# Designing a minibinder against an anti-anti-sigma regulatory factor

The target was the anti-anti-sigma regulatory factor (antagonist of anti-sigma factor).

Target sequence: MATADFKHLEVSMVKEVAVVEIVSKDLRGPDLALELGAELTTVAGQEWAKQLLLNFRHVRFLSSTGFAVLAKLLNDAKATGQEVKLCELDPDVRIGADIIGLSKYVDIHDHESAALKAFKD

Starting binder sequence: DYYDRIGKGEEPRELAEVLKEFLGRLIEYLRENPGHNRRVRRIAEQFRKDFEEFLEYIKSLKEAEN

A model of the two together, with the target as the first chain:
Amino acid sequence: MATADFKHLEVSMVKEVAVVEIVSKDLRGPDLALELGAELTTVAGQEWAKQLLLNFRHVRFLSSTGFAVLAKLLNDAKATGQEVKLCELDPDVRIGADIIGLSKYVDIHDHESAALKAFKD
Amino acid sequence: DYYDRIGKGEEPRELAEVLKEFLGRLIEYLRENPGHNRRVRRIAEQFRKDFEEFLEYIKSLKEAEN
């Protein structure tokens, strides 16, 4: 699979779950948010990405545009039956998710291991 | 709900509509949580600035198209 050239992502498989680590610390600006969105869309379109875990451990800042990209990804996943979960959000990023109501719409876990166990077999 | 609605339309226009919805939720959140939580207010103000920046960016892409 030719996903090794991502600028913002590192992707690995843990059993049937595609674990997507967002490696960029600071995704300020609408251009960076759109780049992230394009890369996430590429991953979400793969046959092996039926269960997708986004890990935010390195992300210190996510703009409202970044959240909008994420919301679109989640909405598209719901339409196709793709499972998407988030984990390891910085406290400030989590507050942003709470403000816009995203945290009531998607499973968010404190640790990657807990998130992995939550996926359906 | 509004997450179901954002799956429509063209990509940049879809994001603009999602961001408009986020601003509505932001205003509602601040009205329902009228504390002096500086951290929440700072993040809310940043979201407004992010939206304005996005609109300017989209405008600049359209002008550069030709």

All structures and binding outcomes described here were predicted by computation, and none was measured in an experiment.

1. The first design made the change Y57->F in helix 3 of the binder, where the tyrosine lay against target P30, D31 and L34. Compared with the starting baseline, it produced equivalent predicted binding. The phenylalanine kept P30 and L34 but lost D31, which suggested that the hydroxyl added little. The starting sequence remained the baseline.

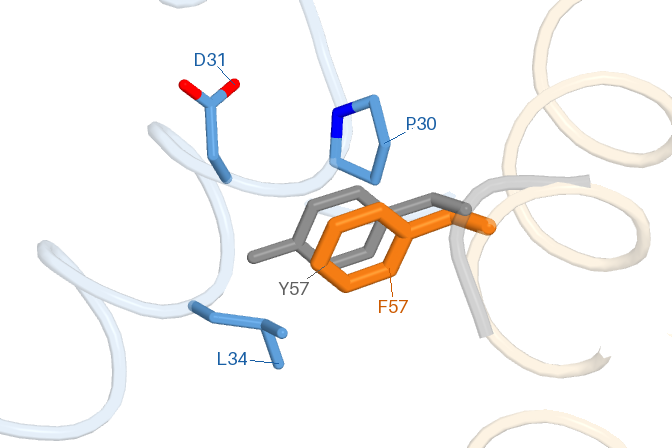
Y57->F beside target P30, D31 and L34, with the old side chain in gray, the new one in orange and target residues in blue. Here and below, any dashes link polar atoms that lie close in one sampled model; the discussion ignores those that don't recur across predictions.

2. This design combined G7->K, R25->N, L26->V and F51->Y. Binder R25 and L26 had rested on target I100 and I99 respectively, while G7 only grazed target N75 and F51 grazed target S64. Following these changes, the complex showed greatly improved predicted binding. N25 stayed against I100 and added a hydrogen bond to its backbone, V26 kept I99, Y51 remained marginal, and K7 had no lasting contact. In helix 1, binder Y2 gained target G37 and A38, while Y3 lost target A71, N75 and its hydrogen bond to L102. The new bond at N25 plausibly contributed, but no single change could take the credit. All four entered the baseline.

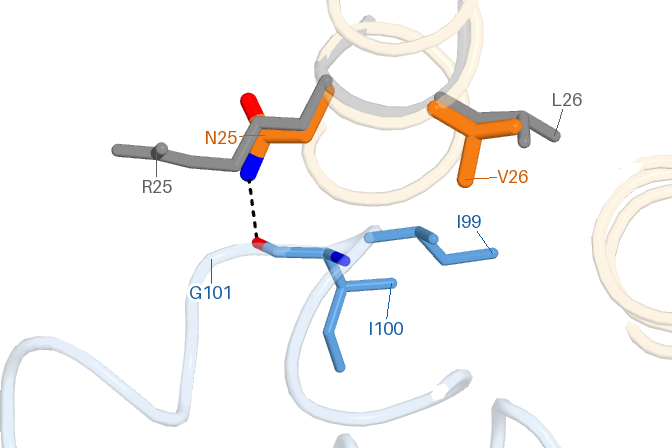
R25->N and L26->V beside target I99, I100 and G101.

3. D50->S shortened a helix 3 aspartate that touched target S63 and S64 and hydrogen-bonded to the S64 backbone. For this binder, the change was predicted to hinder binding, and it was dropped. Serine still touched both residues but lost the hydrogen bond, probably because its hydroxyl could not reach as far as the carboxylate.

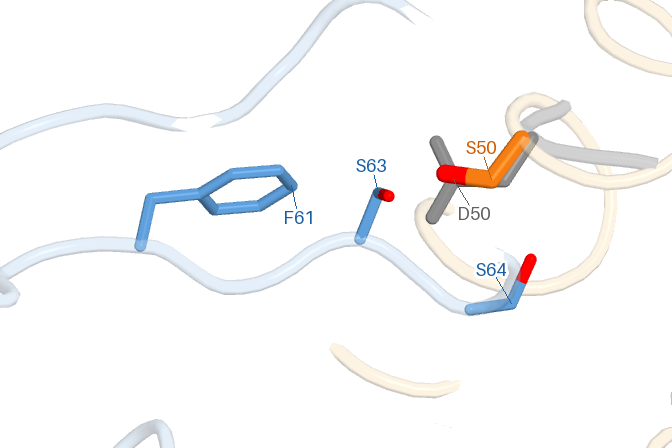
D50->S near target F61, S63 and S64.

4. F54->I replaced a helix 3 ring that covered target P30, L34 and T65. Against the baseline, it gave equivalent modelled binding. Isoleucine reached only P30, but binder V40 gained target I99 and D50 gained a hydrogen bond to target S64, perhaps offsetting the losses. F54 was retained.

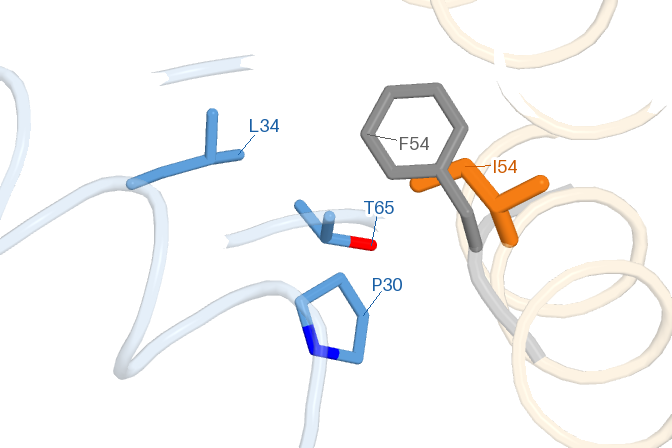
F54->I with target P30, L34 and T65.

5. F47->A removed a helix 3 ring seated among target S64, F67, G96, I99 and I100. After this change, the complex showed impaired binding in the prediction. Alanine merely brushed S64, presumably leaving a largely hydrophobic hollow unfilled. The baseline kept F47.

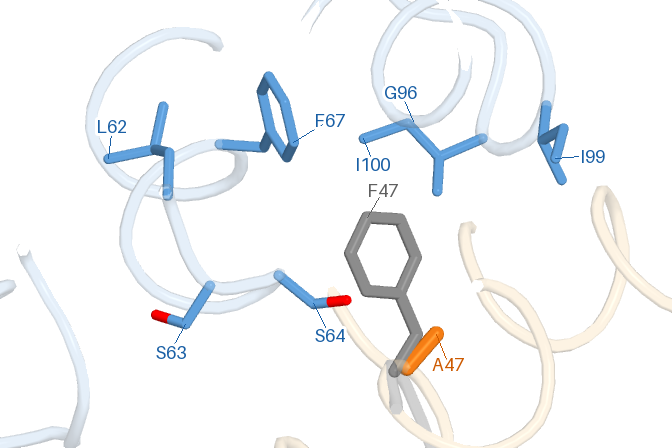
F47->A among target S64, F67, G96, I99 and I100.

6. F22->L altered a helix 2 residue that contacted target F67, A68, A71 and I100. The change helped predicted binding and joined the baseline. Leucine kept the same partners, while binder V26 gained target I100, E53 gained target P30, and I43 lost target I99. The smaller side chain may have let the helices settle more comfortably while still covering the nonpolar surface.

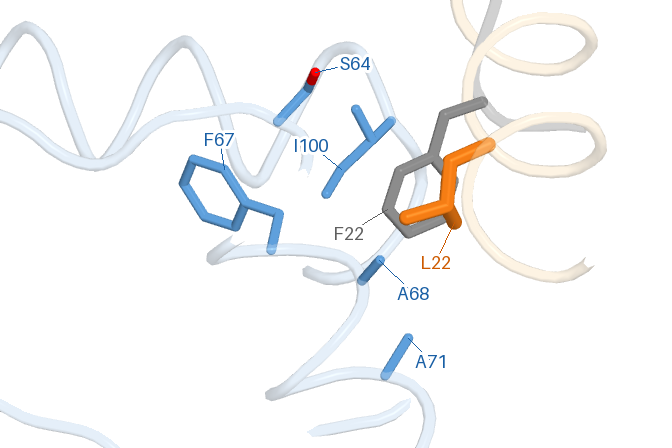
F22->L facing target F67, A68, A71 and I100.

7. A44->I enlarged a helix 3 residue that only skimmed target I99. Relative to the baseline, it produced comparable computed binding. The isoleucine met I99, as did binder V40 and I43, but L22 lost target F67 and V26 lost target I100. Packing seemed to have been traded between helices without a net gain, and A44 stayed.

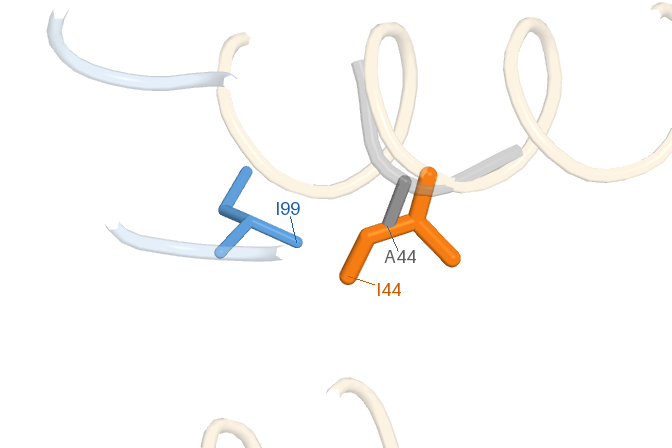
A44->I next to target I99.

8. F47->A was tried again, now with L22 in the binder, where the ring still contacted target S64, F67, G96, I99 and I100. Following the change, the complex showed severely impaired predicted binding. A47 kept only a backbone hydrogen bond to S64, and binder L22 lost F67. The penalty was larger than in design 5, possibly because F22 had partly compensated for the missing ring there. F47 was kept.

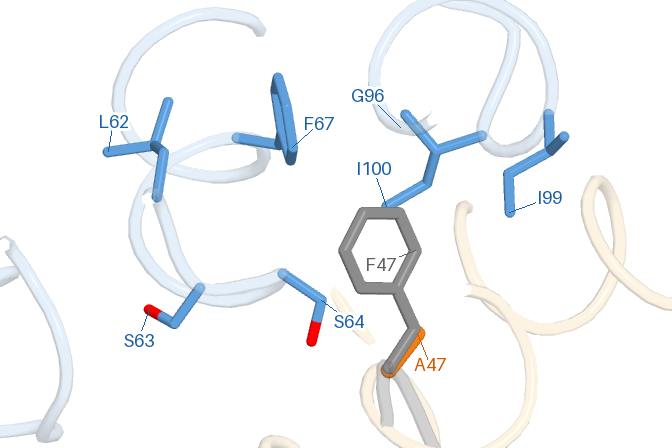
F47->A with target S64, F67, G96, I99 and I100 around it.

9. E11->I replaced a helix 2 glutamate that formed a salt bridge with target K72. For this binder, the change was predicted to help binding, and it was carried forward. Isoleucine gave up the bridge and only grazed target L34, so its own contacts did not explain the gain. Binder R5, however, no longer sat close to K72, and relief of that repulsion between positive charges may have outweighed the lost bridge.

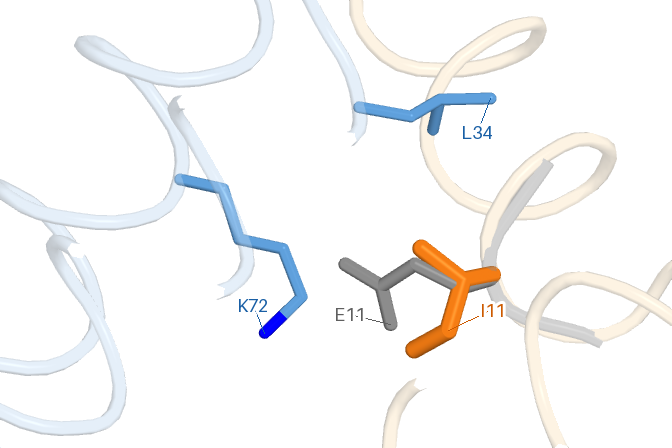
E11->I with target L34 and K72.

10. This design combined L15->W, L22->I, R39->Q and Q46->E. In binder helix 2, L15 had touched target A68, V69 and K72, and L22 had touched A68 and I100. In helix 3, R39 had formed a salt bridge with target D92 and leaned on I95, while Q46 lay on target F61. Compared with the baseline, the set produced much looser predicted binding and was discarded. W15 lost K72, I22 kept its partners, Q39 exchanged the bridge for a hydrogen bond, and E46 gained a bridge to target R28. Binder Y2 left target G37, A38 and T41 for K72. The bulky tryptophan may have displaced helix 1, though the effects could not be separated.

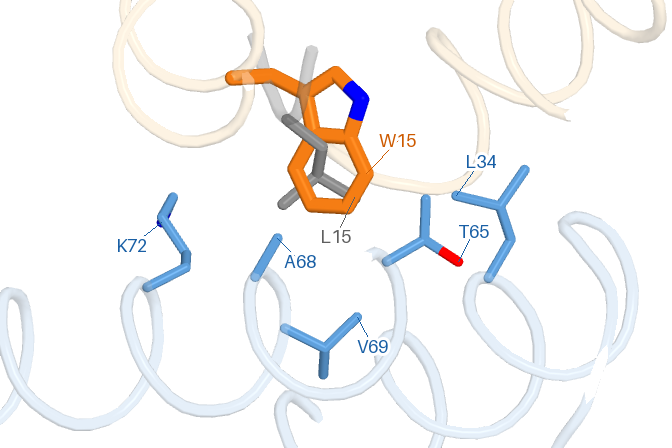
L15->W near target L34, T65, A68, V69 and K72.

11. Y3->D replaced a helix 1 tyrosine resting on target A38. After the change, the modelled complex showed impaired binding. Aspartate found no stable partner, probably because a short, charged side chain was a poor substitute for a ring against a nonpolar methyl group. Y3 was retained.

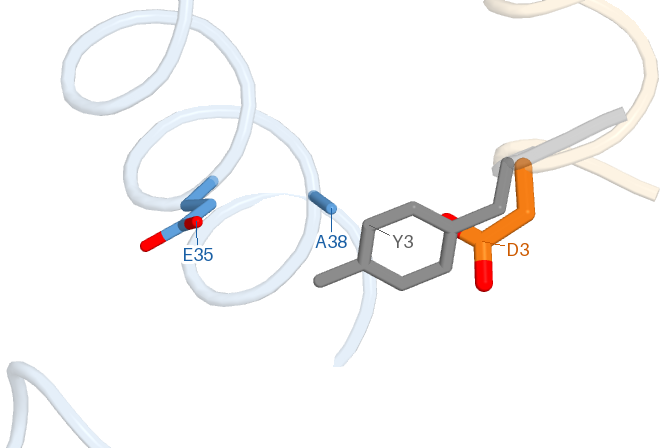
Y3->D beside target E35 and A38.

12. N25->K replaced the helix 2 asparagine that touched target I100 and hydrogen-bonded to its backbone. The change hindered predicted binding and was not kept. Lysine touched I100 without the hydrogen bond, much as the original arginine had, and binder V26 lost I100. This suggested that the short amide suited the backbone better than a long, flexible cation did.

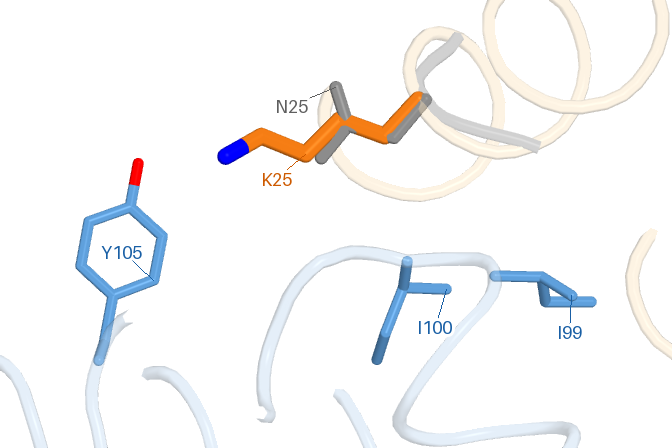
N25->K near target I99, I100 and Y105.

13. Q46->E was next made alone, at the helix 3 glutamine lying on target F61. Set against the baseline, it gave equivalent predicted binding, so Q46 stayed. Glutamate kept F61 and again formed a salt bridge with target R28, whose benefit may have been cancelled by the cost of stripping water from the charges. This change alone was therefore unlikely to explain design 10.

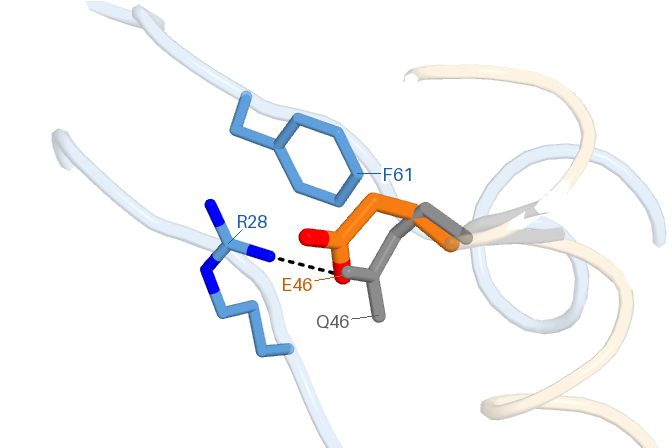
Q46->E with target R28 and F61.

14. This design combined Y2->W, L15->W, Y29->V and E53->M. Binder Y2 had covered target G37, A38 and T41, and L15 had met target A68, V69 and K72. Binder Y29 and E53 had touched target I99 and P30 respectively. Following these changes, the complex showed greatly impaired computed binding, and none was kept. W2 moved to K72, while W15 lost K72 and spread onto target L34 and T65. V29 kept I99, M53 scarcely reached P30, and binder L19 lost target S64 and T65. As in design 10, crowding by W15 was a reasonable suspicion, but that change was never tested alone.

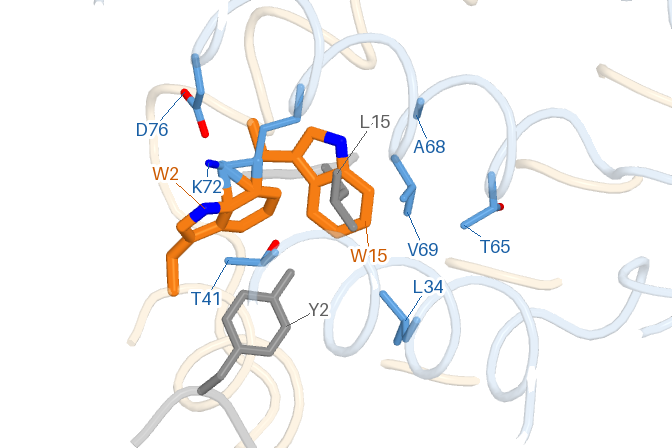
L15->W and Y2->W with target L34, T41, T65, A68, V69 and K72.

15. V40->L lengthened a helix 3 residue in glancing contact with target I95 and I99. For this binder, the change was predicted to hinder binding, and V40 stayed. Leucine made fuller contact with I99, and binder Y57 gained a hydrogen bond to target D31, so the contacts did not account for the result.

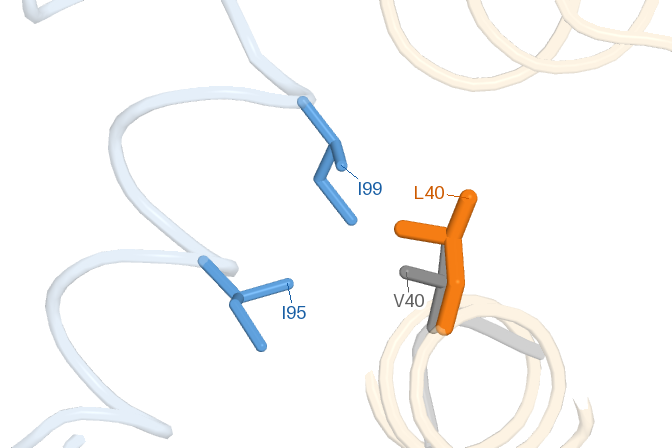
V40->L beside target I95 and I99.

16. N25->V returned to the binder asparagine that lay against target I100 and bonded to its backbone. Compared with the baseline, it produced much looser predicted binding and was rejected. Valine still touched I100, but its side chain could not hydrogen-bond. Binder V26 also lost I100, and F47 lost target I99. The missing bond was a likely cause, as with lysine, and valine's branched shape may have further disturbed the helix and nearby packing.

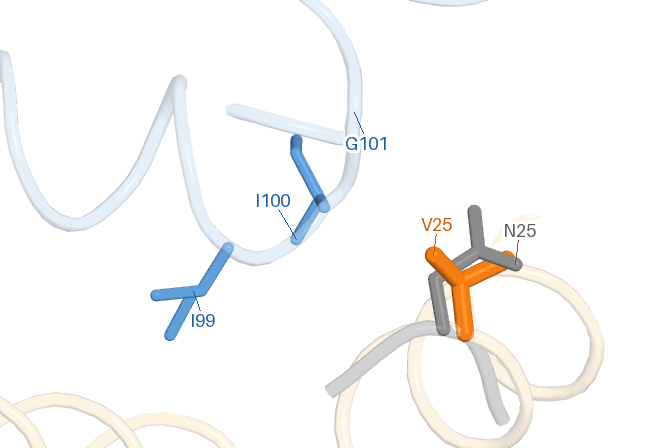
N25->V with target I99, I100 and G101.

The best overall was design 9, which carried G7->K, E11->I, F22->L, R25->N, L26->V and F51->Y. It was predicted to bind far better than the start, with a confidently modelled interface.

Final binder sequence: DYYDRIKKGEIPRELAEVLKELLGNVIEYLRENPGHNRRVRRIAEQFRKDYEEFLEYIKSLKEAEN

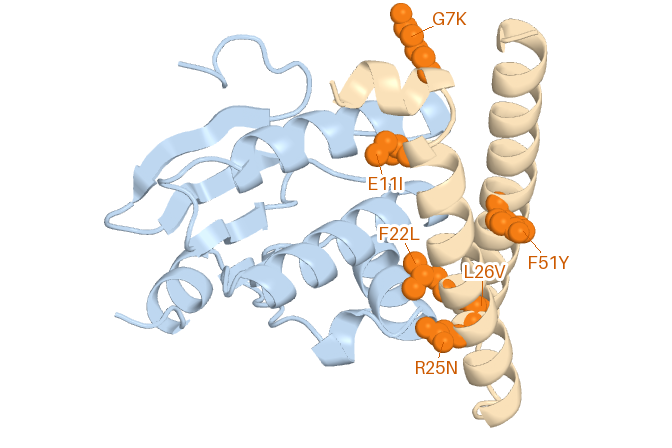
The whole final complex, with the target in pale blue, the binder in pale orange and side chains that differ from the start as orange spheres.

The predictions favored a binder that covered the hydrophobic surface around target F67, A68, I99 and I100, with a large ring at binder position 47 and leucine in preference to phenylalanine at 22. Around that core, they favored short polar side chains able to bond to the target backbone, N25 to target I100 and D50 to target S64. Tyrosine was preferred to aspartate at position 3, against target A38. Binder R39 and R42 paired with target D92, though neither was tested alone.

The predictions tolerated isoleucine at binder position 54 and phenylalanine at 57, but did not reward extra bulk at 44 or an added salt bridge at 46. They argued against trimming F47 or D50, losing the amide at 25, and lengthening V40 to leucine. More tentatively, they disfavored tryptophan at 15 and a positive binder charge close to target K72.